A tryptophan on one of the target's helices, joined by a second tryptophan and two phenylalanines, gives this site a strongly aromatic character. Alongside them runs a strand whose backbone is open to hydrogen bonding. The target is an archaeal type II toxin of the RelE/ParE family, and the binder is a nanobody.

Target: MIYTLIFRENWDRYFSKMDRMTQERIWKKIMQLKNEGSYRGLRYGVNLCVVEVGQHRICFSVDEKQKTKKIYFIGDHKEYEKWYMSF

Starting nanobody: QVQLVESGGGLVQAGDSLRLSCAASGRTSNLPLMAWFRQAPGKEREFVAAINWYVPDTYYADSVRGRFTISKDNAKNTVNLRMNSLKSEDTAIYYCAASNRFNDDLIYDEDFYKYWGQGTQVTVSS

Modelled complex:
């Protein structure tokens, strides 16, 4: 099953500042999101999922009817906590 | 928003080479996919080549594979198309396009691309 990835505005706020090798490693993980999978939820009542790549987290939503996944955030654990606390 | 501006078009003879450039400006941070399309008179716009902004992945239409090379310059925020061994059949308006979506099966579809330049004319005389 193949999903279309949609990149939300400002998804790359921290990602764009990472070195090239880290970007490539994370991008490989992002590409795996095109496939069907089971993911940990961010928290109860929030329709967002999270996956980890080393010390970085990718946060996204899944629309099973449209077969899309929207990428909202990528960052390390400190950046993630700042982003998460803004909910 | 995003603005795409093509340059480098012109009149050349068959067998010549030409290099097109596409400068992207504005809010480009959510655009992992950049592409070139072309439209010859009386024909539908067709895919030419695409490039991933973050990793070294490139894609080509069969009609240009081996002759055209797409590349990027992250520092200049540009995408380039080097066209070698040009033929009269390559005569067209060339458009730069960008998408905030990514799906390998849909990169060839013009409806997959959200942002478009105004185009640059390439004319190949025999």
């Amino acid at each position: 099953m193949i999903y279309t990835l949609i990149f939300r505005e400002n998804w790359d706020r921290y990602f764009s500042k990472m070195d090239r090798m880290t970007q490539e490693r994370i991008w490989k993980k992002i590409m795996q999101l095109k496939n069907e999978g089971s993911y940990r939820g961010l928290r109860y009542g929030v329709n967002l999922c999270v996956v980890e790549v080393g010390q970085h987290r990718i946060c996204f939503s899944v629309d099973e009817k449209q077969k899309t996944k929207k990428i909202y955030f990528i960052g390390d654990h400190k950046e993630y906590e700042k982003w998460y606390m803004s909910f | 928003q995003v603005q795409l501006v093509e340059s480098g078009g012109g009149l050349v003879q068959a067998g010549d080479s030409l290099r097109l450039s596409c400068a992207a400006s504005g809010r480009t941070s959510n655009l992992p996919l950049m592409a070139w399309f072309r439209q010859a008179p009386g024909k539908e716009r067709e895919f030419v080549a695409a490039i991933n902004w973050y990793v070294p992945d490139t894609y080509y239409a069969d009609s240009v594979r081996g002759r055209f090379t797409i590349s990027k310059d992250n520092a200049k925020n540009t995408v380039n198309l080097r066209m070698n061994s040009l033929k009269s059949e390559d005569t067209a308006i060339y458009y730069c396009a960008a998408s905030n979506r990514f799906n390998d099966d849909l990169i060839y579809d013009e409806d997959f691309y959200k942002y478009w330049g105004q185009g640059t004319q390439v004319t190949v005389s025999s």

Residues are numbered sequentially along each chain, without an antibody numbering scheme. Every structure and outcome here comes from calculation, and no affinity has been measured. Each variant is compared with the baseline, the best design up to that point, and all changes are made in the binder.

Q: What does D104→E do in CDR3?

A: Predicted affinity is about the same, so the baseline stays. Either acid forms a salt bridge with the target's K34, which suggests that the charge matters more than the side chain's length.

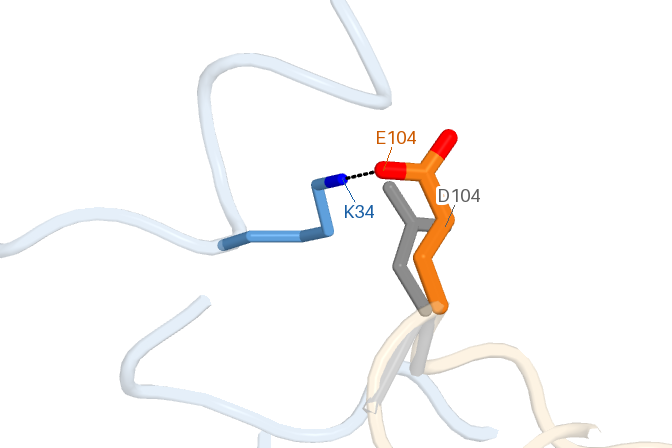
D104→E beside target K34, with the old side chain gray, the new one orange and target residues blue. These views use one predicted model apiece and draw its polar contacts as dashes; the description keeps to bonds found in a majority of the models.

Q: How does N30→P/Y54→H fare, spanning CDR1 and CDR2?

A: It ranks worse and is dropped. Binder N30 only grazes the target, but Y54 rests against target W11, F15 and W27 and hydrogen-bonds to D12. The variant cannot be placed reliably. Histidine may cover that patch poorly, or proline may distort CDR1.

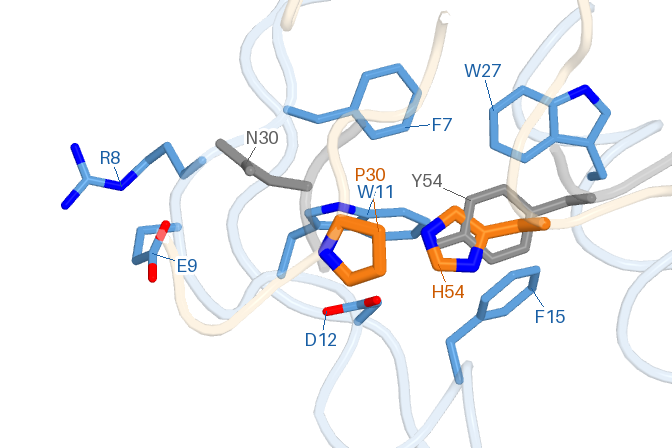
N30→P/Y54→H with target F7, W11, D12, F15 and W27.

Q: And P32→T alone, in CDR1?

A: The calculation disfavors it, and proline stays. The proline ring lies against target F7 and W27, whereas threonine yields no dependable binding geometry. A hydroxyl plausibly suits these aromatic neighbors poorly.

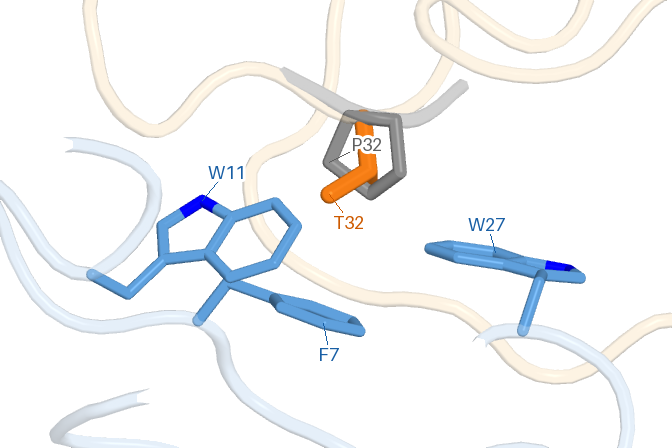
P32→T with target F7, W11 and W27.

Q: What comes of F102→H/L106→P in CDR3?

A: Predicted affinity is lower, and both are discarded. Binder F102 pairs its backbone with target L5 and leans on M31, while L106 merely brushes T4. The variant's placement is uncertain, so either a more polar ring or a constrained loop could be responsible.

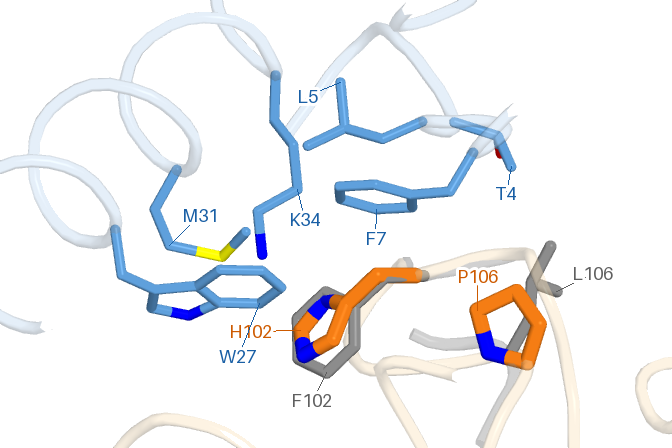
F102→H/L106→P with target T4, L5, F7 and M31.

Q: What about P32→V/R101→A, in CDR1 and CDR3?

A: This ranks better and becomes the baseline. Binder V32 touches target F7 and W11, where proline touched F7 and W27. A101 keeps the arginine's contact with target I6 but gives up T4. Binder S29 and N30 gain hydrogen bonds to the backbone of target N10 and F7. Valine is shaped like threonine without the hydroxyl, hinting that position 32 prefers a nonpolar group, though R101→A may share the credit.

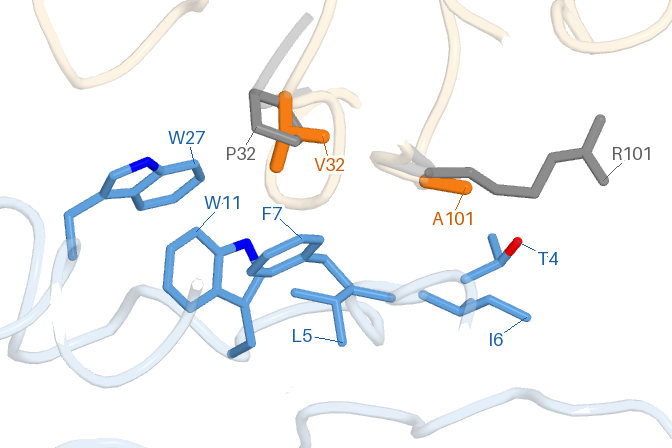
P32→V/R101→A with target T4, I6, F7, W11 and W27.

Q: Where does Y54→D/N103→H lead, in CDR2 and CDR3?

A: Predicted affinity is far lower, and the baseline stands. Binder Y54 covers target W11 and F15, and N103 hydrogen-bonds to T4. No credible arrangement emerges for the variant. Aspartate removes the ring and could bring negative charge near target D12, but histidine may also hurt.

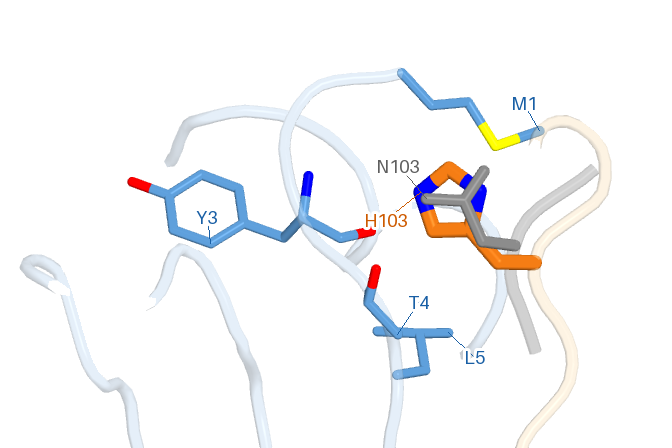
N103→H laid onto the earlier pose, with target M1, Y3, T4 and L5.

Q: What happens with N52→R in CDR2?

A: The calculation favors it, and it is carried forward. Both side chains contact target W27, while binder Y54 now also reaches W27 and V55 meets Q23. Arginine's long chain and flat, charged tip suit a tryptophan ring, and may help seat the whole loop.

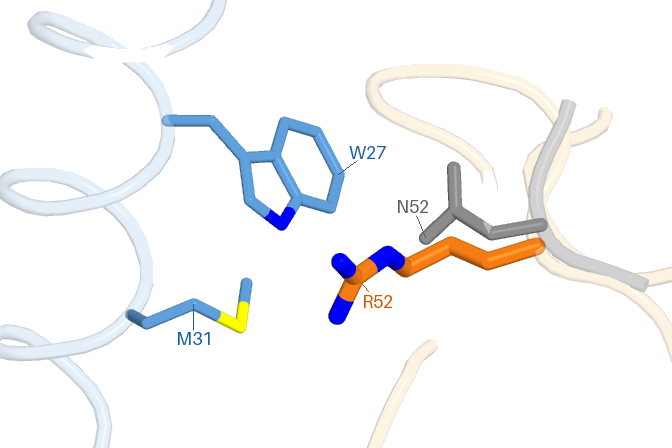
N52→R with target W27 and M31.

Q: How does V32→I/Y54→W/D104→K do, across all three loops?

A: It ranks far worse and is set aside. In the baseline, V32 and Y54 fit against the target's aromatic patch and D104 pairs with target K34. The variant has no trustworthy pose. Larger side chains may crowd the patch, and lysine would face a like charge, but these effects cannot be separated.

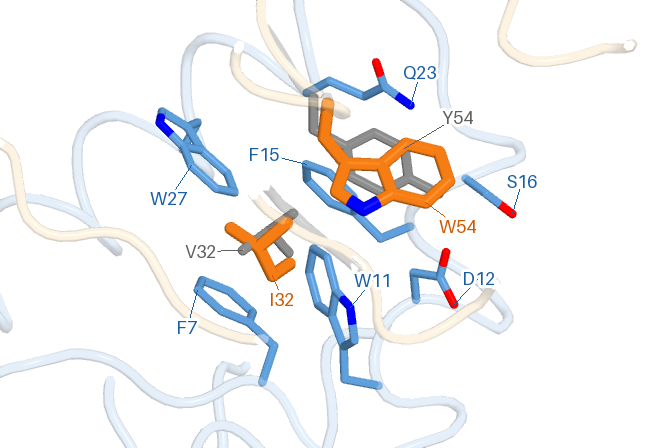
V32→I/Y54→W laid onto the earlier pose, with target F7, W11, F15 and W27.

Q: What follows from N30→A/S99→I, in CDR1 and CDR3?

A: Predicted affinity is higher, making this the baseline. Binder N30 bonded to the backbone of target F7, whereas A30 uses its own backbone to bond with W11 and D12. Binder S29 gains a hydrogen bond to D12, and R27 gains a salt bridge there and a bond to N10, although R52 slips off target W27. The smaller residue may let CDR1 settle around D12. Position 99 has no steady target contact before or after, so its role is unclear.

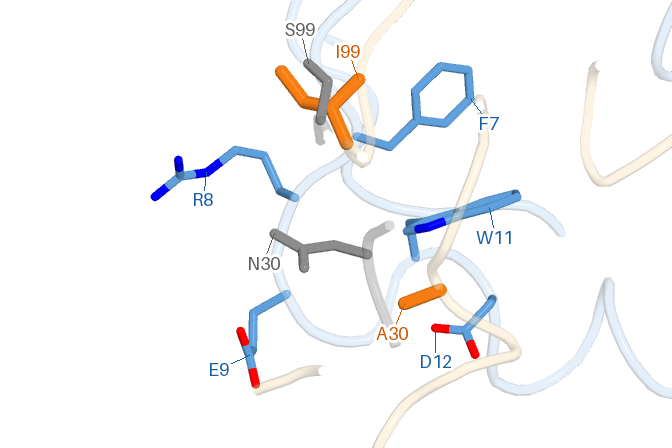
N30→A/S99→I with target F7, R8, E9, W11 and D12.

Q: And M34→T/W53→K, in CDR1 and CDR2?

A: The pair is disfavored by the calculation and left behind. Neither original residue holds the target steadily, nor does T34. Binder K53 forms a salt bridge with target D12, but R27 loses its links to D12 and N10. The new bridge may merely replace an old one, and threonine could weaken the loop's internal support.

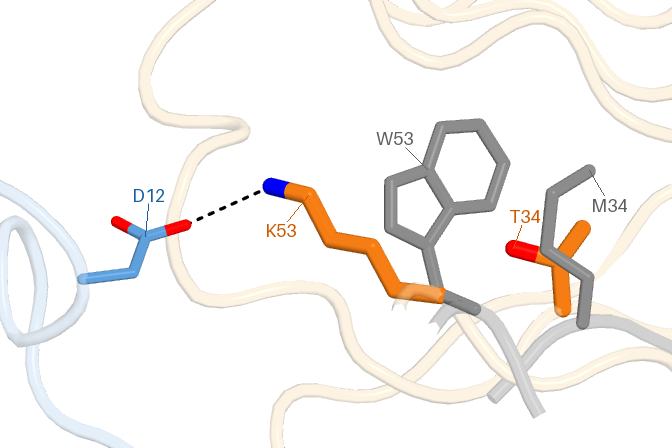
M34→T/W53→K with target D12.

Q: What does A30→K/R52→K/N100→V bring, with a change in each loop?

A: It is strongly disfavored by the calculation, and none is kept. Binder A30 bonds to target W11 and D12, R52 only skims W27 and M31, and N100 hydrogen-bonds to the F7 backbone. The variant's position is unresolved. Lysine may be too long at 30, and valine lacks asparagine's hydrogen-bonding amide.

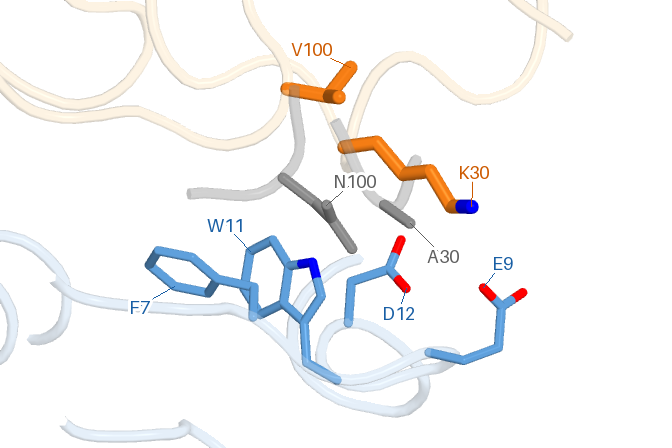
A30→K/N100→V with target F7, E9, W11 and D12.

Q: How does V55→P/N103→E compare, in CDR2 and CDR3?

A: It ranks about level, leaving the baseline unchanged. Binder P55 adds target F15 and Q23 to valine's contacts with E24 and W27. E103 trades the hydrogen bond to target T4 for a salt bridge with K34. Meanwhile binder R27 and S29 let go of D12, so gains and losses may cancel.

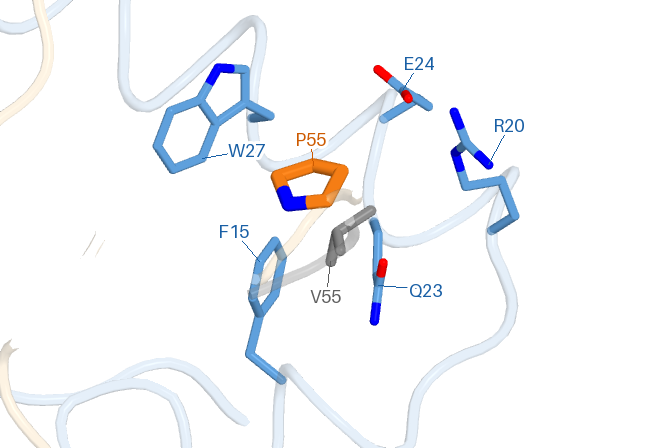
V55→P, the old binder laid onto the new pose, with target F15, Q23, E24 and W27.

Q: What about W53→K/V55→D/I107→V, in CDR2 and CDR3?

A: The calculation favors this variant, which becomes the baseline. Binder D55 keeps valine's contact with target W27, leaves E24 and adds a hydrogen bond to W27, whose ring NH is a natural partner for a carboxylate. Binder R52 now rests on target M31, albeit near the like charge of K34. Positions 53 and 107 make no steady target contact in either design, so D55 is the likeliest contributor, though it is not tested alone.

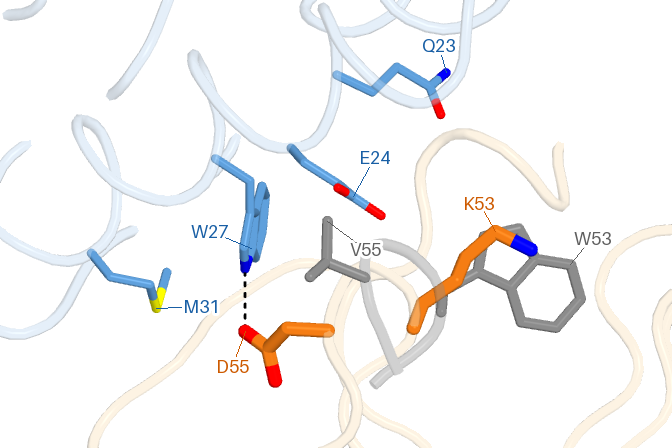
W53→K/V55→D with target Q23, E24, W27 and M31.

Q: What is the effect of R27→T/N103→W, in CDR1 and CDR3?

A: Predicted affinity is much lower, and the baseline holds. Binder R27 engages target N10 and D12, and N103 bonds to T4. The variant cannot be positioned with confidence. Threonine has neither arginine's reach nor its charge, and tryptophan may be too bulky beside the strand.

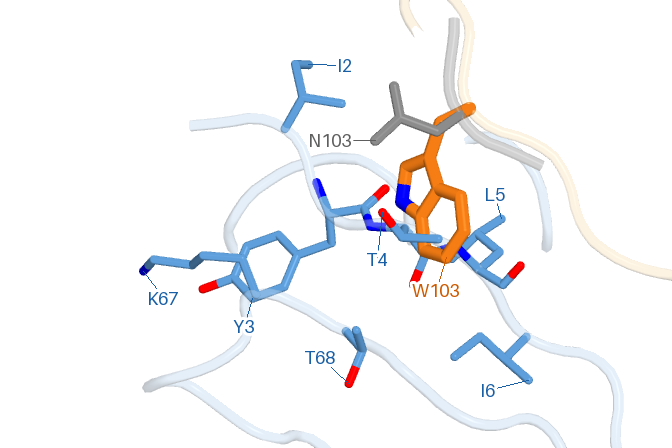
N103→W laid onto the earlier pose, with target Y3, T4, L5 and I6.

Q: How does A30→N/D55→A/F102→I turn out, across the three loops?

A: It ranks worse and is not kept. Binder N30 returns to the target's F7 backbone, and R27 and S29 leave D12. A55 loses the hydrogen bond to target W27 and hardly reaches the ring. I102 keeps the backbone pairing with target L5 but touches F7 and M31 in place of K34. The lost polar contacts are a plausible cost.

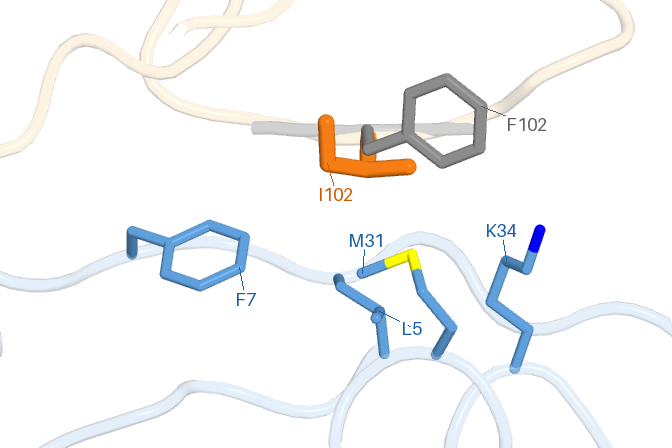
F102→I with target L5, F7, M31 and K34.

Q: And Y54→G/A101→L, in CDR2 and CDR3?

A: This ranks far worse, so both original residues remain. Binder Y54 lies against target W11, F15 and W27, while A101 just grazes the strand from L5 to F7. No reliable complex is predicted. Glycine would leave the aromatic patch uncovered. Leucine's part is unknown, and the even longer arginine once fitted at 101.

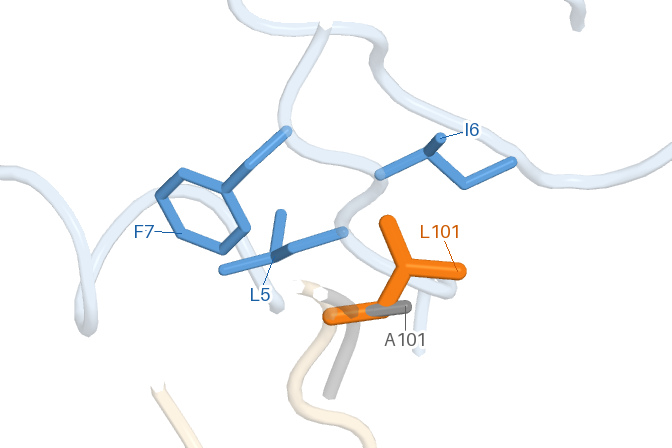
A101→L laid onto the earlier pose, with target L5, I6 and F7.

Q: What does S29→N/D55→V/F102→L do across the three loops?

A: Predicted affinity is lower, and the baseline is retained. The binder shifts, with N29 bonding to target N10 and W11 where serine bonded to D12. V55 touches target E24 and W27 without aspartate's hydrogen bond. L102 still pairs with target L5, but trades K34 for F7, W27 and M31. Binder K53 and Y54 take up D12 as R27 leaves it, which apparently does not repay the losses.

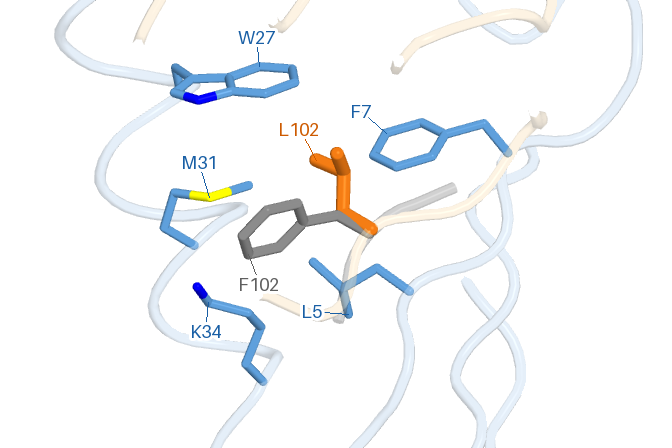
F102→L with target L5, F7, W27, M31 and K34.

The best design carries N30→A/P32→V/N52→R/W53→K/V55→D/S99→I/R101→A/I107→V. It ranks far better than the start, and its interface is predicted with confidence.

Final nanobody: QVQLVESGGGLVQAGDSLRLSCAASGRTSALVLMAWFRQAPGKEREFVAAIRKYDPDTYYADSVRGRFTISKDNAKNTVNLRMNSLKSEDTAIYYCAAINAFNDDLVYDEDFYKYWGQGTQVTVSS

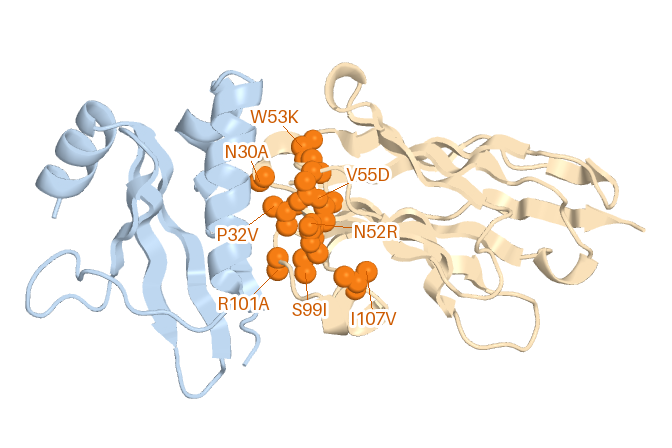
The final complex, target pale blue and binder pale orange, with side chains that differ from the start as orange spheres.

What, then, does this target want? The predictions favor covering its F7, W11, F15 and W27 with a compact nonpolar residue at binder position 32 and tyrosine at 54. They favor arginine at 52, near target M31, and a hydrogen-bond acceptor such as aspartate at 55 for W27. In CDR1, the favored arrangement is R27, S29 and a small residue at 30 gathered around target N10 to D12. In CDR3, it is N100 and F102 pairing with the backbone of target F7 and L5, N103 bonding to T4, and an acid at 104 facing K34.

The calculations argue against threonine at binder position 32. More tentatively, because these changes came with others, they argue against replacing Y54 or F102, adding a bulky ring at 103, lengthening residue 30 or reversing the charge at 104.